# Reshaping a minibinder against a glycolipid-binding protein

A loop proline offers a small nonpolar surface among the charged side chains of our target, a glycolipid-binding protein from Actinomycetota. A helical minibinder of 64 residues lies across this loop and the neighbouring strands. Every structure and outcome described here is computed rather than measured.

Target sequence: MSTFVDPPRQLAWRHQGLREGFEVVFTEPRWTIEGATTAVEERAAFAVQYAIDLTPDWVTRGARVASFGREVHLLADGDGHWHVDGVPDPALDGVFDVDLESSAFTNAFPVHRLALAVGESADAPAAWVRRDTLAVQRLEQRYTRLPDDPQGRSRFDYWSPDLACELVYDEFGLVLDYPGIAVRAPV

Starting binder: LEEFERQLERVLRRAEESGRNTARAERYMRAIARRLERSGPGSEELEEEALRQLDRLEEAFDRR

Predicted structure:
């Protein structure tokens, strides 16, 4: 089980950096997540609505992601096998998390699922859904749990081929501040 | 800040020339640059952290 407290029923993030927008997320029922993001980034707008099914262990079982007449449906067996719009996708073999480019919420999934101790590392490849086209692709990722910060917040070293950074999470295992993407907003 | 942005541009350009996708990294580092700008001169701790993040990014691009 996760070392984090269960998330609130309603959550929000404000986009920041070069992106202006807002994400809202509802976790009721607890393991059926519904959310939406609207944003403008570099003179391009996007709006995405989603529903994600999780197990109590934060393993992704499915996701529906939609943007004005476009949508994609992902199904996962919880054991690393995926279908995208009804078609098996072996490039996603061994993936346990969906990661929506439009969402800061989905960054919580690997840290909850992996339950890393300080100093531990694990690969966490994702089924990455693009914010504009909704194309699905594999994103290689690795998380390393760092010692907590002075406020007792969880810290992780995040690595992917196109970004490496440090991410800070609250007691709910939700990203507090992801520069260039989003900051938690009060609800 | 001017030196940081110059170094960032160098790192991003080099990564693009190797065929890397730099959109995520640029978004992240531009947000860092904006924080430095808002802090003003004399925020040496933030400057040092920003440079460490830039070094980390460069290493990630080179690893591939």
């Amino acid at each position: 089980m996760s070392t984090f407290v269960d998330p609130p029923r309603q959550l929000a993030w404000r986009h920041q950096g070069l992106r202006e927008g807002f994400e809202v997320v509802f976790t009721e029922p607890r393991w059926t997540i519904e959310g939406a993001t609207t944003a403008v980034e570099e003179r391009a707008a996007f709006a995405v609505q989603y529903a994600i099914d999780l197990t109590p262990d934060w393993v992704t079982r499915g996701a529906r992601v939609a943007s004005f007449g476009r949508e994609v449906h992902l199904l996962a067996d919880g054991d690393g096998h995926w279908h995208v719009d009804g078609v098996p996708d072996p490039a996603l073999d061994g993936v346990f998390d969906v990661d929506l480019e439009s969402s800061a919420f989905t960054n919580a999934f690997p840290v909850h699922r992996l339950a890393l101790a300080v100093g531990e590392s694990a690969d966490a490849p994702a089924a990455w859904v693009r914010r504009d086209t909704l194309a699905v692709q594999r994103l290689e990722q690795r998380y390393t749990r760092l010692p907590d910060d002075p406020q007792g917040r969880s810290r992780f070293d995040y690595w992917s081929p196109d970004l490496a950074c440090e991410l800070v999470y609250d007691e709910f295992g939700l990203v507090l501040d992801y520069p260039g993407i989003a900051v938690r907003a009060p609800v | 800040l001017e030196e940081f942005e110059r170094q960032l541009e160098r790192v991003l350009r080099r990564a693009e020339e190797s065929g890397r996708n730099t959109a995520r990294a640029e978004r992240y580092m531009r947000a860092i640059a904006r924080r430095l700008e808002r802090s003003g001169p004399g925020s040496e701790e933030l400057e040092e952290e920003a440079l460490r993040q830039l070094d980390r990014l460069e290493e990630a691009f080179d690893r591939r």

From helix 2 of the binder, Y28, A31, I32 and R35 surround that proline, target P179. From helix 3, R56 pairs with target D157. Each variant applies replacements to the template, meaning the best binder so far, and is compared with it.

## Variant 1

R34L, Q53L and F61R vs. the template: weaker predicted binding.

In the template, R34 hydrogen-bonds to the backbone of target G17, Q53 grazes target A164 to E166, and F61 rests against target D162. Leucine cannot keep the arginine's hydrogen bond, which may contribute, but the variant has no reliable pose to confirm this. The template stays.

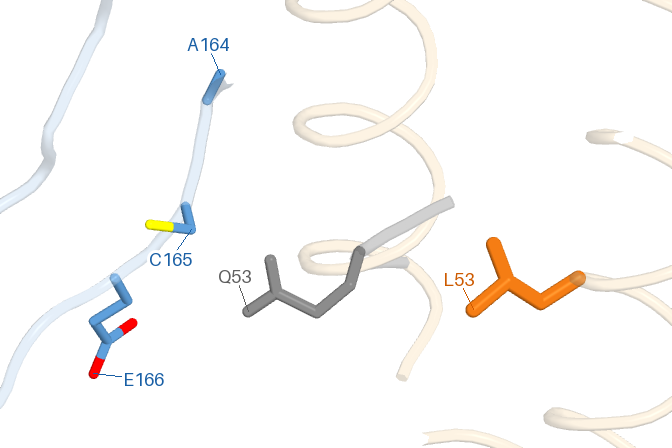
Q53L overlaid on the template's pose near target A164, C165 and E166, with the old side chain gray, the new one orange and target residues blue. Each close-up shows one of several predicted models, with close polar atoms joined by dashes; the text follows the consensus of the predictions, so the two can differ.

## Variant 2

Should Y28H, A60S and R63E be made, recognition of the target is predicted to remain about the same.

Y28 lies against target L163, C165, Y178 and P179, while A60 and R63 only skim target W159. Histidine keeps a flat ring and might fill a similar role, though its placement is uncertain. None of the three is adopted.

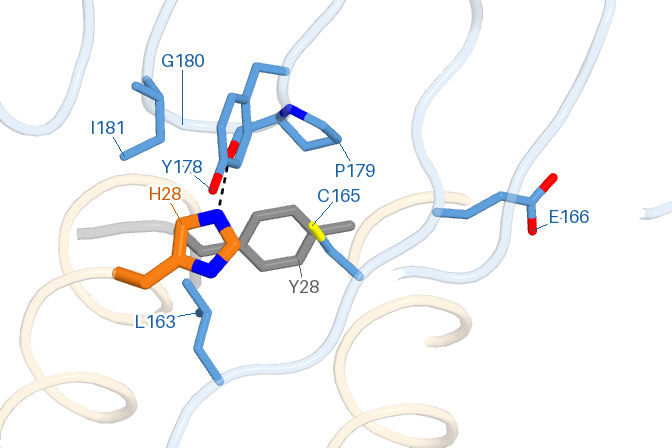
Y28H among target L163, C165, Y178 and P179.

## Variant 3

Modelled binding to the target after R24S, R56I and R64F: reduced.

R24 in helix 2 hydrogen-bonds to target Y158, S160 and Y178 and pairs with target D162. R56 pairs with target D157, and terminal R64 has no lasting contact. Removing those charge pairs is a plausible cost, but the new complex is too uncertain to inspect. We keep the template.

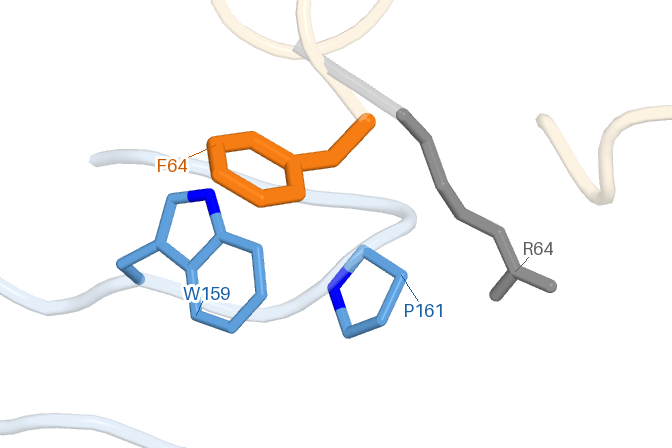
R64F overlaid on the template's pose near target W159 and P161.

## Variant 4

A25N, R35Y and R63Y vs. the template: weaker, by prediction.

A25 and R63 hardly reach the target. R35, however, forms a salt bridge with target D177, hydrogen-bonds to target Q16 and leans on target P179. No dependable pose emerges, but tyrosine's lack of positive charge is a likely problem. The template is retained.

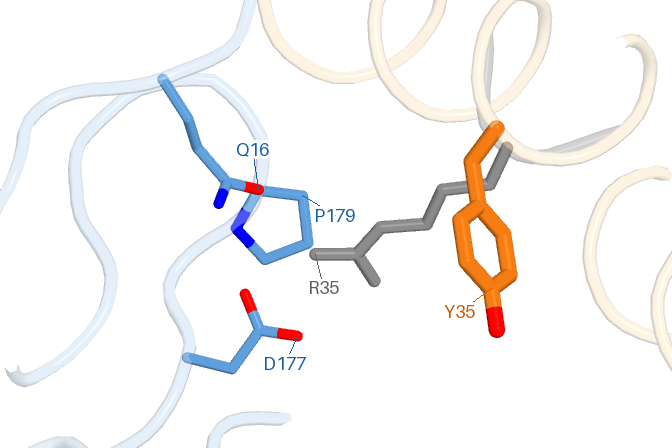
R35Y overlaid on the template's pose near target Q16, D177 and P179.

## Variant 5

Should L1M, R27A and A33E be made, recognition is expected to improve greatly.

R27 in helix 2 forms a salt bridge with target E41, yet also sits near the positive target residues R19 and R131. A27 instead nestles against target L18 and G180. Binder R24 gains contact with target I181 while giving up its bonds to target Y158, S160 and D162.

Positions 1 and 33 make no steady contact before or after, so relief of repulsion at 27 is the likeliest explanation, although it is not tested alone. A salt bridge should be judged together with the charges around it. All three replacements enter the template.

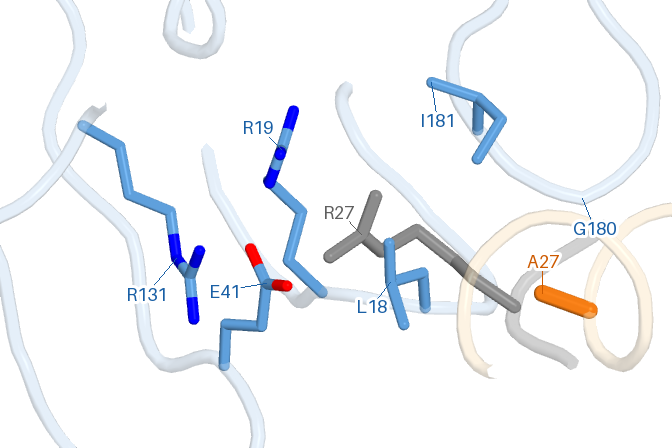
R27A beside target L18, R19, E41, R131 and G180.

## Variant 6

Computed binding after A25I, Y28H and Q53S: sharply reduced.

In this template, Y28 touches target C165 and P179 and hydrogen-bonds to the backbone of target E166. A25 and Q53 make only glancing contacts. The shorter histidine might miss that bond, but without a trustworthy pose the cause remains open. The variant is set aside.

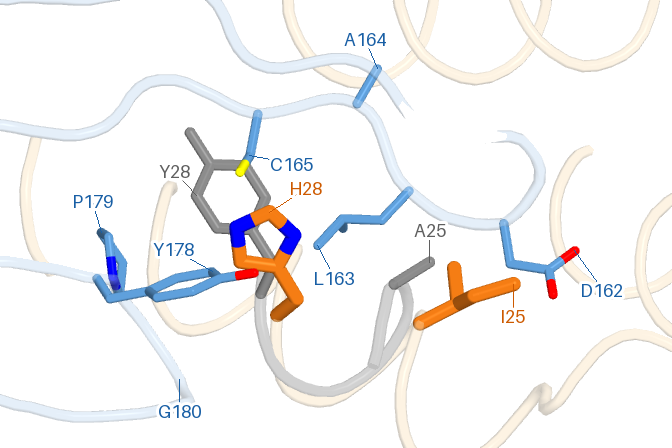
Y28H and A25I overlaid on the template's pose near target D162, L163, C165 and P179.

## Variant 7

A25I, L46E and E49S vs. the template: far weaker in the model.

I25 only brushes target D162, much as alanine does, and positions 46 and 49 in helix 3 stay off the target. Elsewhere, A27 loses target L18 and G180, while R24 leaves target I181 to pair with target E41, close to the like charge of target R131. This suggests that helix 2 shifts, though the replaced residues' own contacts do not explain the loss. Nothing is carried forward.

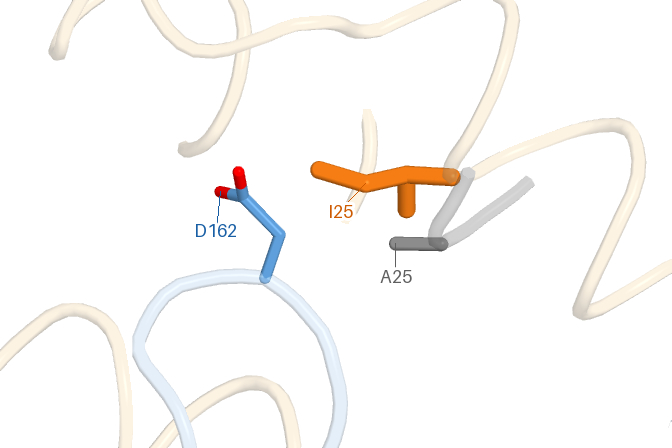
A25I beside target D162, with the earlier binder overlaid on the new pose.

## Variant 8

With Y28H and R56M, recognition of the target is predicted to improve.

H28 keeps the ring's contacts with target C165 and P179 and adds target L163. Its hydrogen bond goes to the backbone of target P179 instead of E166. M56 gives up the salt bridge with target D157 and lies along target D157, A164 and C165. Meanwhile, binder R52 pairs with target D157 and E166, and binder R20 with target D162.

Flexible, nonpolar methionine may suit the strand surface when a neighbour takes over the charge pairing. Both replacements join the template and share the credit.

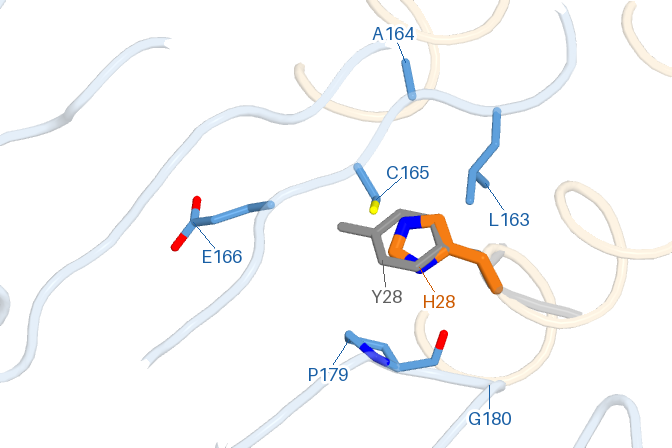
Y28H among target L163, C165, E166 and P179.

## Variant 9

Predicted binding after A27R, R35Q and R63E: greatly reduced.

In the template, A27 touches target L18, R35 pairs with target D177, and R63 rests on target W159. The variant cannot be placed reliably. Returning a positive charge to 27 and removing one from 35 could both hurt. The template stands.

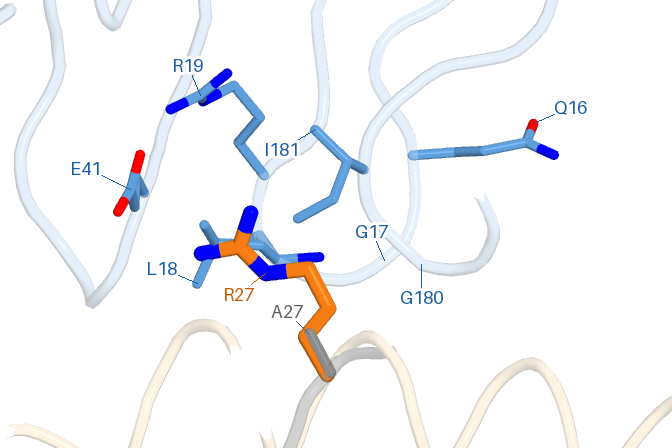
A27R overlaid on the template's pose near target L18, R19, E41 and G180.

## Variant 10

A25S, R35E and A60L vs. the template: much weaker computed binding.

R35E puts a negative charge where the template pairs with target D177. A60L adds bulk against target W159, while A25 has little contact to lose. Repulsion and crowding are reasonable suspects, with no firm pose to separate them. We discard the variant.

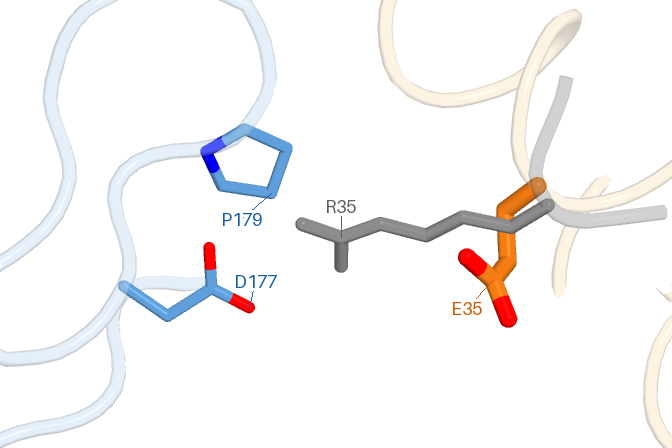
R35E overlaid on the template's pose near target D177 and P179.

## Variant 11

Should R13A, N21D and H28Q be made, recognition is expected to deteriorate sharply.

R13 in helix 1 has no lasting target contact, and loop residue N21 just reaches target D162. Aspartate at 21 could repel that acid. Glutamine at 28 can hydrogen-bond but lacks the ring that meets target L163, C165 and P179. The pose is too uncertain to check either idea, and the template remains.

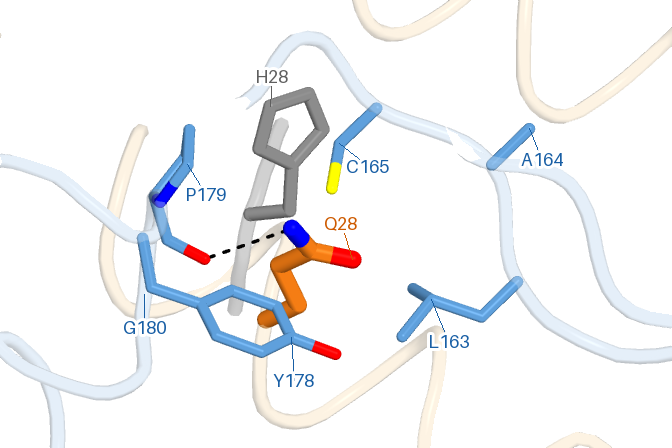
H28Q among target L163, C165 and P179.

## Variant 12

Modelled binding after A25I, Q53S and A60G: improved.

I25 presses against target D162, which alanine hardly reaches. S53 hydrogen-bonds to the backbone of target A164, where Q53 uses that of E166, and G60 largely releases target W159. In the binder's loop, R20 gains packing against target P161 but loses its salt bridge, and the N21 backbone bonds to target D162.

Smaller side chains on helix 3 may let the binder settle differently. A25I and Q53S also appear in the much poorer variant 6, which differs from this one only at 56 and 60, so context appears to matter. This becomes the template.

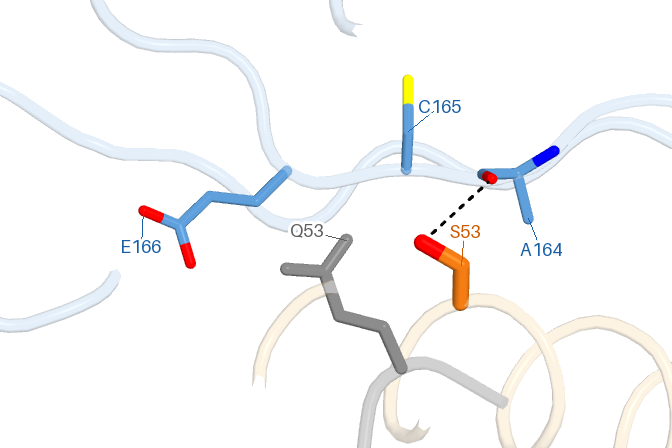
Q53S beside target A164, C165 and E166.

## Variant 13

I25S, H28Y and E49Q vs. the template: weaker, as computed.

S25 exchanges packing against target D162 for a hydrogen bond to its backbone. Y28 keeps the bond to target P179 but loses target C165. Q49 removes a like charge near target E166, along with most of that contact. Binder N21 also lets go of target D162. The lost packing may outweigh the polar gains, and the template is unchanged.

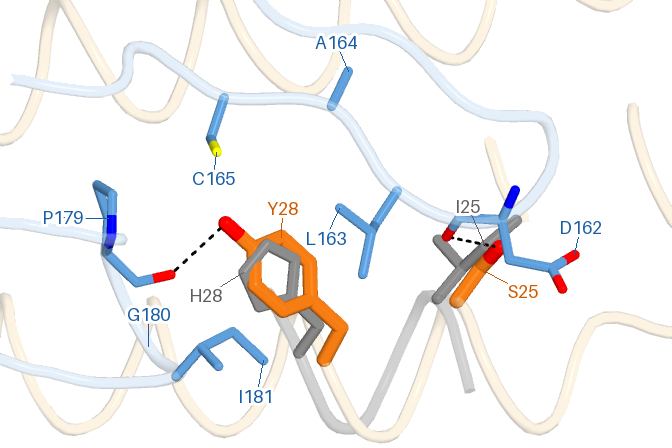
H28Y and I25S near target D162, L163, C165 and P179.

## Variant 14

With M1V, A23S and R35Q, recognition is predicted to deteriorate greatly.

Position 1 stays off the target, and S23 merely grazes target E42. Q35 loses the salt bridge with target D177 and most of the packing against target P179. Binder R20 and N21 also lose their hydrogen bonds to the target. Position 35 seems the likeliest source of the damage. The template stays.

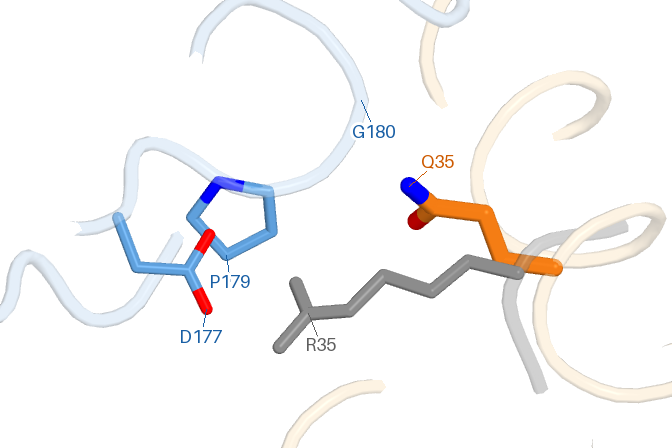
R35Q beside target D177, P179 and G180.

## Variant 15

Expected binding after N21D, R35Q and R63S: much reduced.

D21 keeps its backbone bond to target D162 but sets two acids side by side. Q35 bonds to the backbone of target G180 in place of the salt bridge with target D177. S63 escapes the like charge of target R142 but loses target W159. The gains apparently fail to cover these costs, and nothing is adopted.

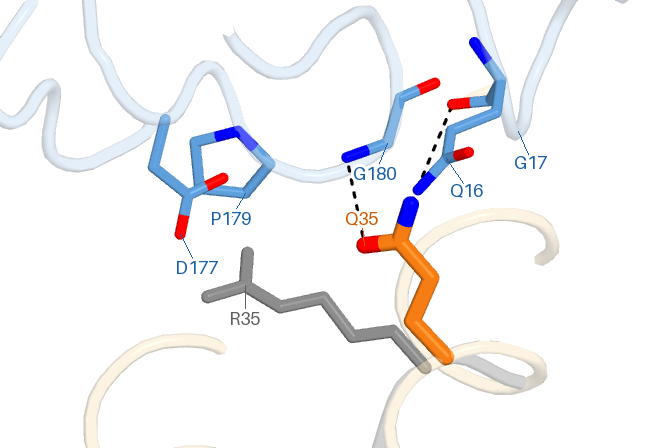
R35Q near target Q16, D177, P179 and G180.

## Variant 16

R35Q, M56R and G60S vs. the template: far weaker predicted binding.

Target D177 again loses its positive partner. Arginine replaces the methionine lying along target D157, A164 and C165, and might compete with binder R52. Serine adds a side chain near target W159. With no credible pose, these effects cannot be untangled. We keep the template.

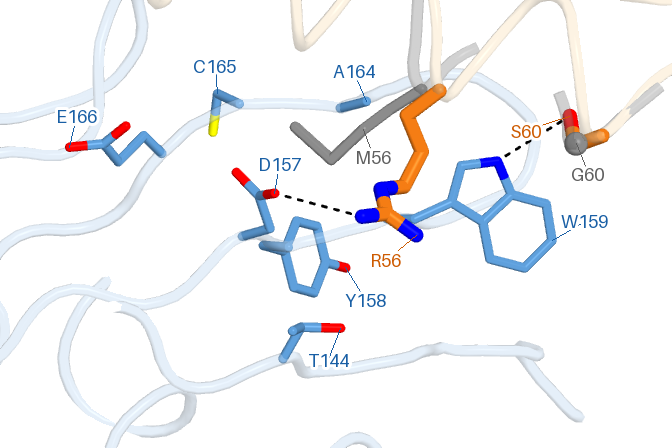
M56R and G60S near target D157, W159, A164 and C165.

## Variant 17

Should H28L, R35Y and R52V be made, modelled recognition deteriorates severely.

Leucine cannot reproduce H28's hydrogen bond to target P179. Tyrosine lacks R35's charge for target D177, and valine lacks R52's for target D157 and E166. Any of these losses could matter, and the variant's placement is unreliable. It is not carried forward.

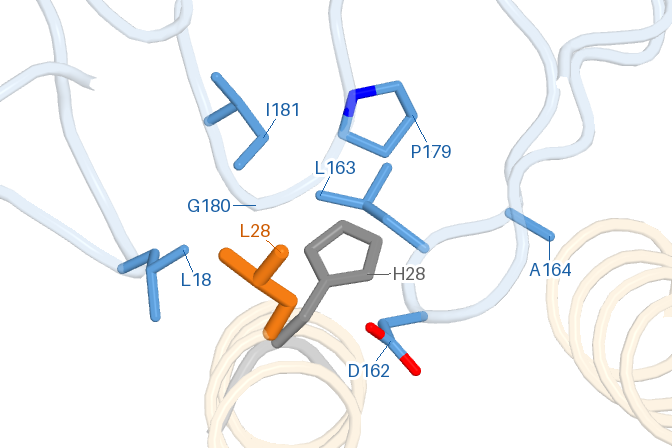
H28L overlaid on the template's pose near target L163, P179, G180 and I181.

## What this target wants from a binder

The best design is variant 12, predicted to bind far better than the start. It carries L1M, A25I, R27A, Y28H, A33E, Q53S, R56M and A60G.

Final binder: MEEFERQLERVLRRAEESGRNTARIEAHMRAIERRLERSGPGSEELEEEALRSLDMLEEGFDRR

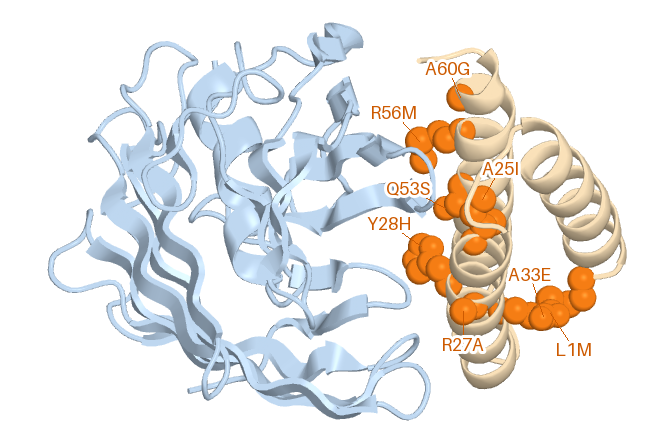
The final complex, with the target pale blue, the binder pale orange and side chains that differ from the start as orange spheres.

Because replacements always come in groups, preferences at single positions are inferences. On helix 2, the predictions favor enclosing target P179 and G180 with a compact hydrogen-bonding ring at 28, nonpolar residues at 31 and 32, and arginine at 35 to pair with target D177. Every variant lacking that arginine is predicted to be weaker.

On helix 3, they favor arginine at 52 for target D157 and E166, and methionine at 56 and leucine at 57 along target L163 to C165. Small residues at 53 and 60 work together with isoleucine at 25, which joins binder R20 and N21 in holding target P161 and D162.

The predictions argue against arginine at 27 near target R19 and R131, acids at 21 or 35 facing the target's aspartates, and giving up the ring at 28.